# Editing a minibinder against a putative translationally-controlled tumor protein

The target was a putative translationally-controlled tumor protein from Oxymonadida.

Target sequence: MRIYKDIFTNDEMCSDAFPLKLISSVVMEIEAKMIKEGVGDIDIGANPSSEEAEDAIQDDVVMVNNVISVFHLQETPFDKKSFMTYIKAYMKRIKEYLEKNKPERVAGFMADIQDFVKDILKRFDDFQFFTGEQMDPEAGIAIMFYKEDGITPYFYFFRDGLKEEKY

Starting binder: GMEEEVRAFLRELLEMLEKDIGSRREIIRMIKEFIEKLSRFSENEDEEEAYRRWRYQYLLKKLIREYRRDKEEVIRLIEEFLDQ

Folding the sequences together gives this model.
């Protein structure tokens, strides 16, 4: 099994235990699915208070995204303007990393990354964005979307922002 | 402006946490309400202003998550921000 970690934070972002596809030289696509969250502690006492995340779900099975749950991805509510500044800085950071550590990747990254970012911006409202567990605002992200069925969640990752570790 | 409001809020929050003022629920509600207050600055933002607002909101969200785990980590994060 391979785990893909953020090159800057070492956060575990995804793995090949999930269906994985390279859709271009710069983008990895992961297929997720909605699964039942396990029943946490079911307290037979008082109704849970409005304090969030402290109590187990008492009444219903909660459906969760399996990739988000396994890797503890943290949603970040970008709007288009904040994303524009983020992505410019992130692409520069990746390029600098590649120049130092993987110079053979620089040309491929620069050739293909702009078209991917343009597609994200054209369909911006189709996407939800997540950081890794550390919630580092300058590191990489997972980009969630749905395809035609509207049910199966998918993630894009910047391939050059991940490093592979075999387990 | 927005940065001054964020810094003032974080100083108040730090004092409350150090003096053990307020319940866990009240602290989390205060942070959530301030996150929403910051969203009201989004009108007429340029890209840099939107990014700064997003950075502040994301820090505050991180404080909520860490407060559910470890109050001392929240204090450390606030102090680190205020020292900038």
């Amino acid at each position: 099994m391979r785990i893909y970690k953020d090159i800057f934070t070492n956060d575990e972002m995804c793995s090949d235990a999930f269906p994985l596809k390279l859709i271009s030289s710069v983008v990895m696509e992961i297929e997720a699915k909605m699964i039942k969250e396990g029943v946490g502690d079911i307290d037979i006492g008082a109704n849970p208070s409005s304090e969030e995340a402290e109590d187990a779900i008492q009444d219903d099975v909660v459906m969760v995204n399996n990739v988000i749950s396994v890797f503890h991805l943290q949603e970040t509510p970008f709007d288009k303007k904040s994303f524009m500044t983020y992505i410019k800085a992130y692409m520069k950071r990746i390029k600098e990393y590649l120049e130092k550590n993987k110079p053979e990747r620089v040309a491929g990254f620069m050739a293909d990354i702009q078209d991917f970012v343009k597609d994200i911006l054209k369909r911006f409202d189709d996407f939800q964005f997540f950081t890794g567990e550390q919630m580092d605002p300058e590191a990489g992200i997972a980009i969630m979307f749905y395809k035609e069925d509207g049910i199966t969640p998918y993630f894009y990752f910047f391939r050059d922002g991940l490093k592979e570790e075999k387990y | 402006g927005m940065e001054e409001e964020v810094r003032a809020f974080l100083r108040e929050l730090l004092e409350m946490l150090e003096k053990d003022i307020g319940s866990r629920r009240e602290i989390i509600r205060m942070i959530k309400e301030f996150i929403e207050k910051l969203s009201r600055f989004s009108e007429n933002e340029d890209e840099e202003e939107a990014y700064r607002r997003w950075r502040y909101q994301y820090l505050l969200k991180k404080l909520i998550r860490e407060y559910r785990r470890d109050k001392e980590e929240v204090i450390r994060l606030i102090e680190e921000f205020l020292d900038q």

All structures and binding outcomes here came from computational prediction, and none was measured in an experiment.

## The binder's fourth helix

The first step, V74→A, shortened a binder valine that had no lasting contact with the target. Predicted binding was essentially unchanged. Alanine made no contact either, and the starting sequence remained the working design.

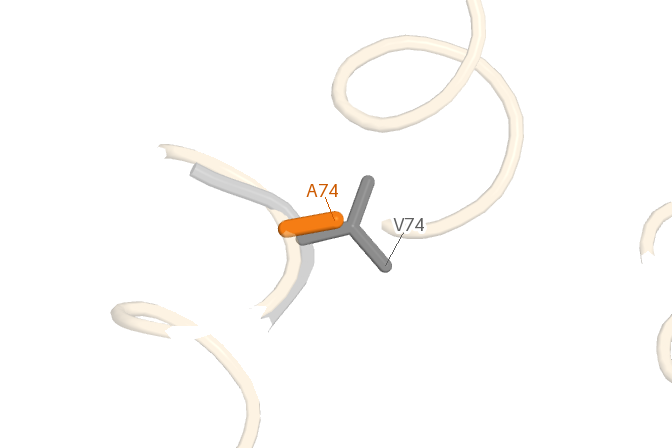
V74→A, with no target residue near enough to draw; close-ups show the old side chain in gray, the new one in orange and target residues in blue. These views use one predicted model apiece and draw its polar contacts as dashes; a bond that most other predictions lack is treated as absent in the text.

## Along the third helix

W54→V replaced a tryptophan that hydrogen-bonded to target T76 and lay against T76, F78, S82 and P137. The modelled interaction became much weaker, and the variant could not be placed reliably on the target. Valine probably left much of the broad ring's space empty, and its side chain cannot hydrogen-bond. W54 stayed.

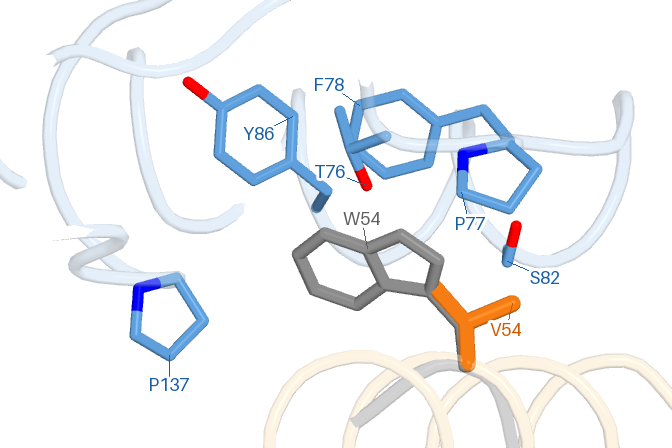
W54→V laid onto the earlier pose, with target T76, F78, S82 and P137.

The next step was R65→L, farther along the helix, where arginine hydrogen-bonded to the backbone of target E133 and touched M135. Predicted binding was reduced. Leucine kept the M135 contact but lost the hydrogen bond, suggesting that nonpolar contact alone was too little here. The edit was dropped.

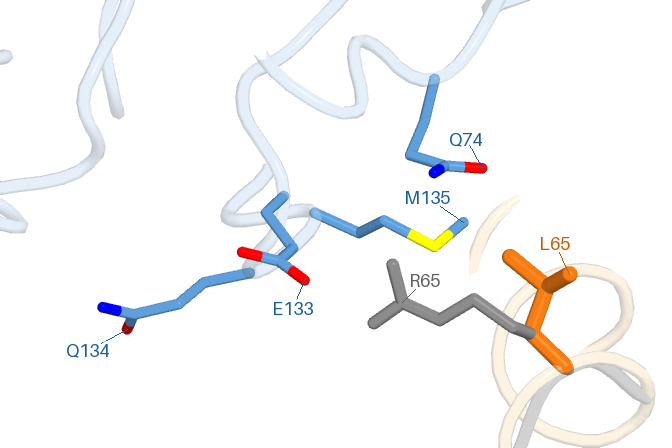
R65→L beside target Q74, E133, Q134 and M135.

Y51→R exchanged a tyrosine resting on target T85 and Y86 for a flexible, charged residue. Predicted binding fell sharply, leaving no dependable arrangement of the two chains. This patch of target helix likely suited a flat ring better than a charge that is costly to shield from water. Tyrosine was retained.

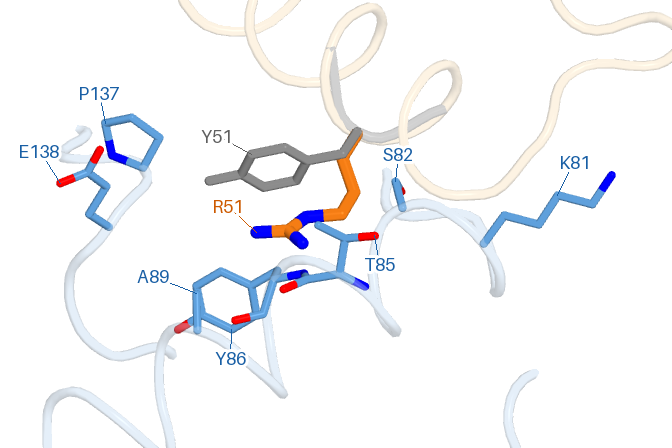
Y51→R laid onto the earlier pose, with target residues including T85 and Y86.

A50→Y put a large ring in place of a methyl group nestled against target K81 and S82. The modelled interaction was far weaker, and the binder's placement became uncertain. The two helices may have approached too closely to leave room for tyrosine, and the edit was discarded.

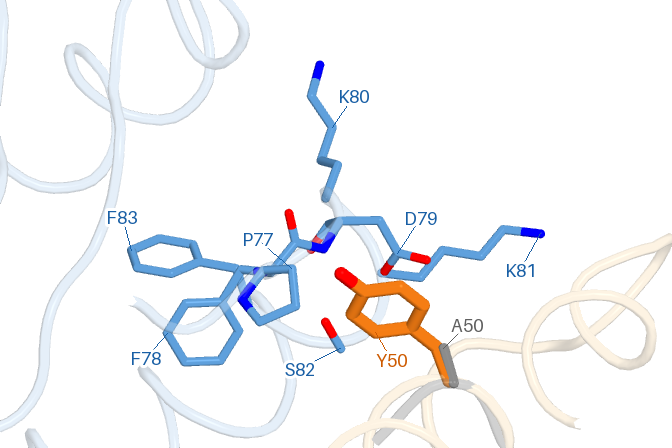
A50→Y laid onto the earlier pose, amid target residues P77 through F83.

A50→N tried a smaller, polar replacement for the same alanine facing target K81 and S82. Predicted binding was again greatly reduced, with no trustworthy pose. Both replacements were larger than alanine, so limited space was the simplest shared explanation. A50 remained.

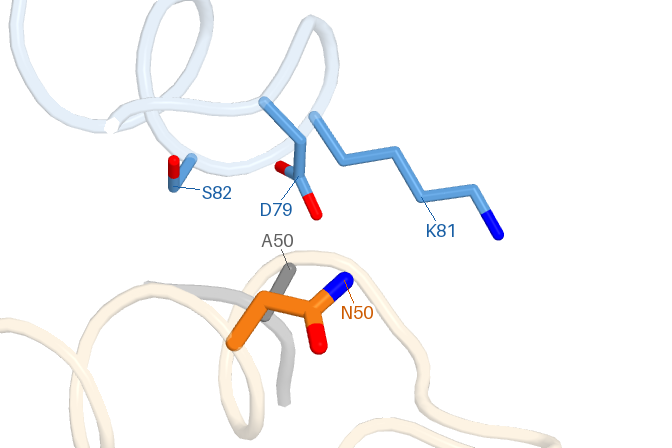
A50→N near target D79, K81 and S82.

R55→Y changed an arginine that lay on target P137 and formed a salt bridge with E138. The modelled interaction weakened greatly, and no convincing complex emerged. Tyrosine could not supply the positive charge opposite the glutamate, which plausibly contributed to the loss. The working design kept R55.

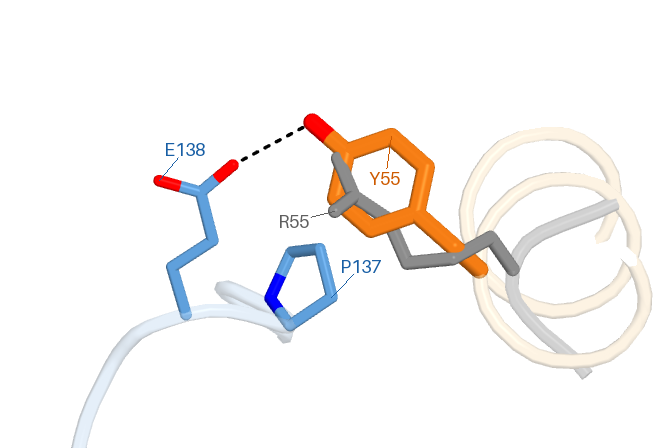
R55→Y next to target P137 and E138.

## Facing the target loops around Q74 and M135

R65→Y returned to the arginine that touched target M135 and bonded to the E133 backbone. Predicted binding improved. Tyrosine lay against target Q74, E133 and M135 and hydrogen-bonded to E133. It apparently combined wider surface coverage with a polar link to the loop, which leucine had lacked. Y65 entered the working design.

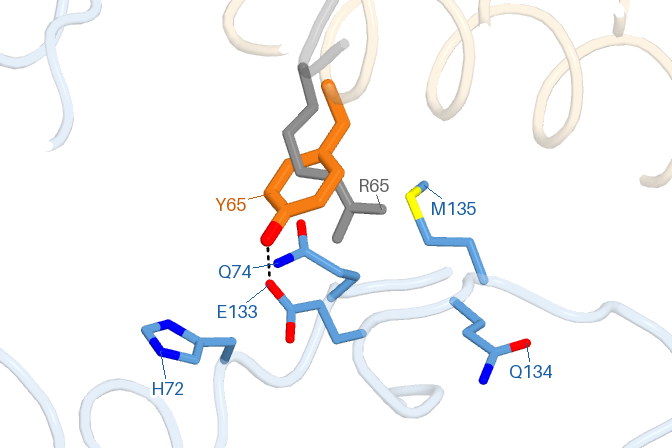
R65→Y with target H72, Q74, E133, Q134 and M135.

Y58→L replaced a tyrosine that hydrogen-bonded to target T131 and the Q74 backbone while contacting T76, T131 and M135. The modelled interaction became much stronger. Leucine made no hydrogen bonds and sat against target T131, M135 and P137. Nearby, binder W54 gained contact with target Y86 and stopped resting on T76, though it kept that hydrogen bond. A smaller residue at position 58 may have let the helix settle more comfortably, outweighing the lost bonds. L58 was carried forward alongside Y65.

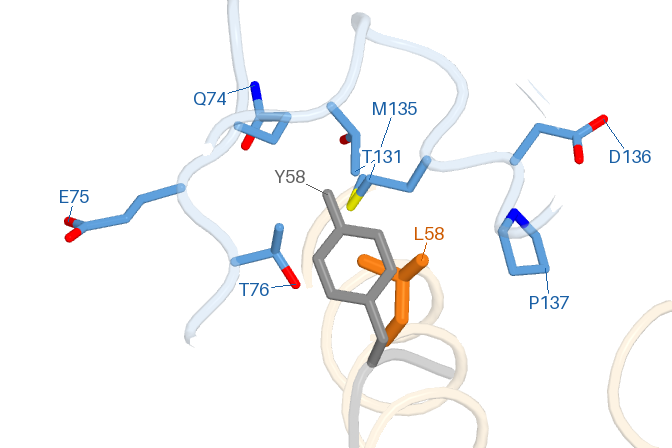
Y58→L among target Q74, T76, T131, M135 and P137.

## The interface rim and the second helix

E47→D shortened a glutamate at the near end of the third helix, which touched target K81 and M84, formed a salt bridge with K88 and made a backbone hydrogen bond with T85. Predicted binding stayed about level. Aspartate kept the K81 contact and the backbone bond but no longer reached M84 or K88, so those two contacts seemed dispensable. E47 stayed.

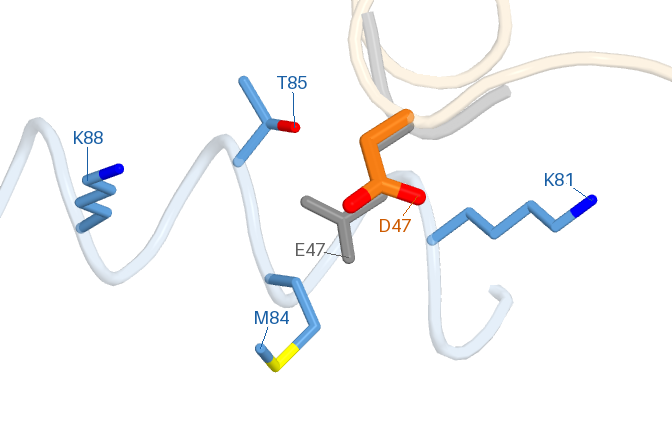
E47→D facing target K81, M84, T85 and K88.

R69→H altered the opposite end of that helix, where the working design's arginine formed a salt bridge with target E133. The modelled interaction was much the same. Histidine had no persistent target contact, suggesting that the bridge added little, as is common for charge pairs exposed to water. The edit was not adopted.

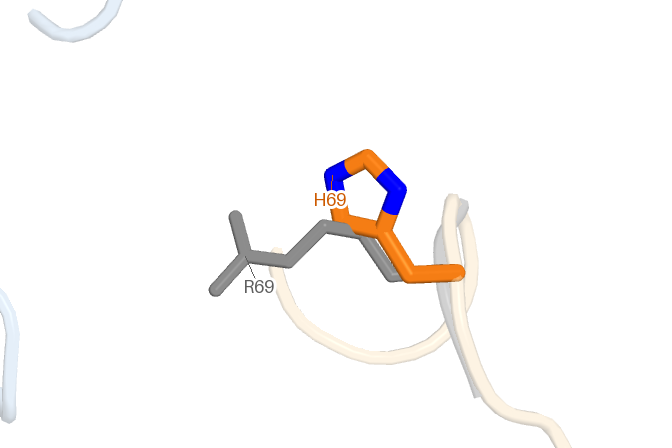
R69→H with the old binder laid onto the new pose and no target residue close enough to show.

S39→D added a negative charge on the binder's second helix, at a serine with no regular target contact. Predicted binding was effectively unchanged. Aspartate also stayed clear of the target, and the working design kept serine.

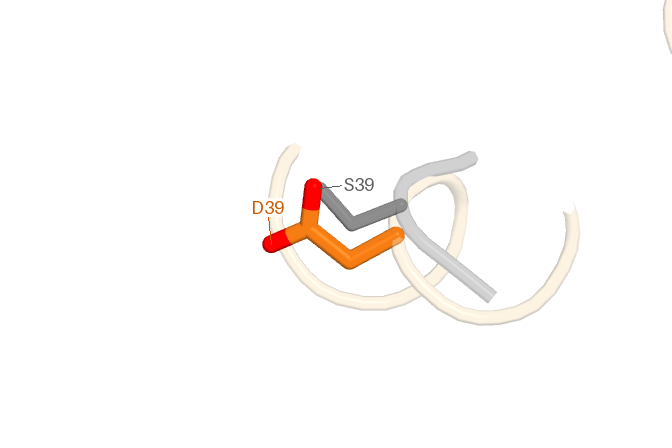
S39→D, with no target residue in drawing range.

## Between the target loops and along its helix

L58→H placed a polar ring where leucine touched target T131, M135 and P137. The modelled interaction neither strengthened nor weakened appreciably. Histidine preserved those contacts and hydrogen-bonded to target T76 and the M135 backbone. Binder W54 and K61 both gained contact with target P77, while K61 lost its contact with M135 and its bond to the E75 backbone. Since leucine and histidine fared alike, being smaller than tyrosine seemed to matter more than polarity. L58 was kept.

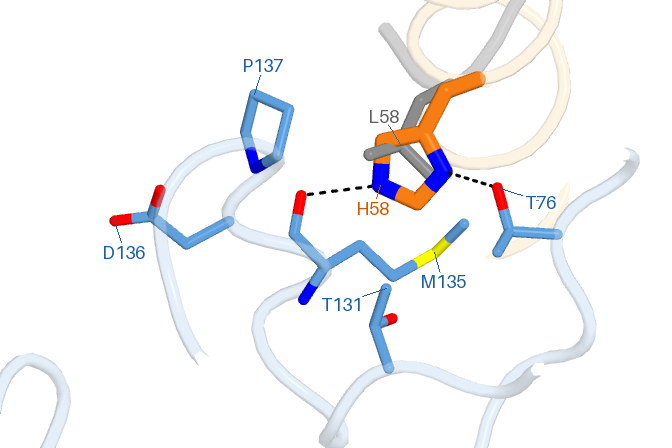
L58→H with target T76, T131, M135, D136 and P137.

W54→V was then repeated in the design carrying L58 and Y65, where tryptophan hydrogen-bonded to target T76 and touched F78, S82, Y86 and P137. Predicted binding was reduced, though less severely than before. Valine contacted target P77, F78 and S82 but lost the T76 bond and the reach to Y86 and P137. Binder Y51 picked up target F78, S82 and a hydrogen bond to the P137 backbone, while binder L58 lost target M135. The improved interface perhaps cushioned the edit, with Y51 partly filling in. W54 was retained.

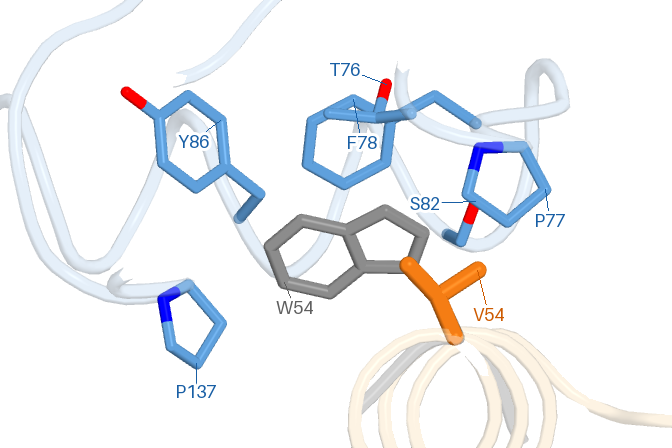
W54→V among target T76, P77, F78, S82, Y86 and P137.

E47→Q removed the charge from the glutamate that paired with target K88 and contacted K81, M84 and T85. Predicted binding was about unchanged. Glutamine kept everything except the salt bridge, agreeing with the aspartate result that the K88 pairing contributed little. The working design kept E47.

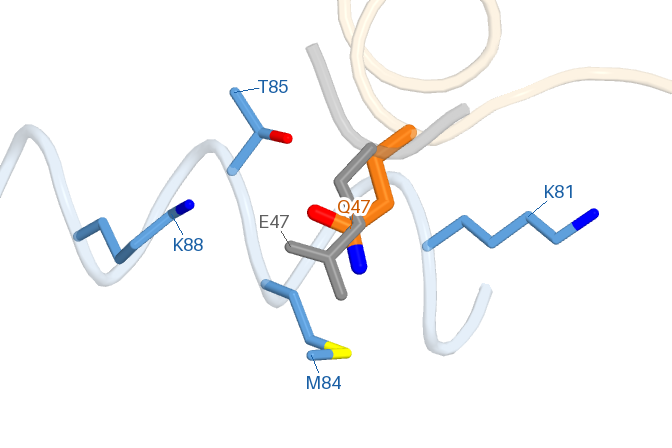
E47→Q beside target K81, M84, T85 and K88.

## What the target wants from a binder

The best design carried R65→Y and Y58→L. It had a confidently modelled interface and far stronger predicted binding than the start.

Final binder: GMEEEVRAFLRELLEMLEKDIGSRREIIRMIKEFIEKLSRFSENEDEEEAYRRWRYQLLLKKLIYEYRRDKEEVIRLIEEFLDQ

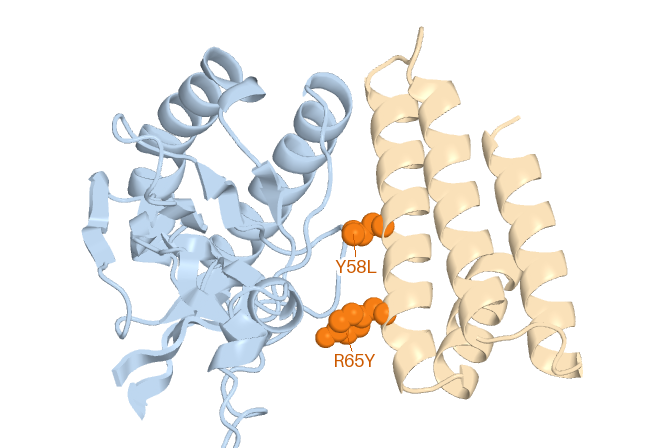
The final complex, with the target in pale blue, the binder in pale orange and the changed side chains as orange spheres.

The predictions favored an interface carried by the binder's third helix. Against the target helix, they called for a very small residue at position 50, facing K81 and S82, and tyrosine at 51, over T85 and Y86. Position 54 needed the broad tryptophan ring spanning target F78, S82, Y86 and P137, and position 55 favored arginine opposite target E138. Along the loop bearing target M135, a medium-sized leucine or histidine suited position 58, and a ring able to hydrogen-bond to target E133 suited position 65.

The changes to avoid, by these predictions, were enlarging A50, shrinking W54, swapping Y51 for arginine, removing the charge of R55, restoring tyrosine at 58 and using a purely nonpolar leucine at 65. The outer salt bridges from binder positions 47 and 69 were each expendable, and the edits at noncontacting positions 39 and 74 made no appreciable difference. Fit at the center of the interface appeared to matter more than extra polar bonds.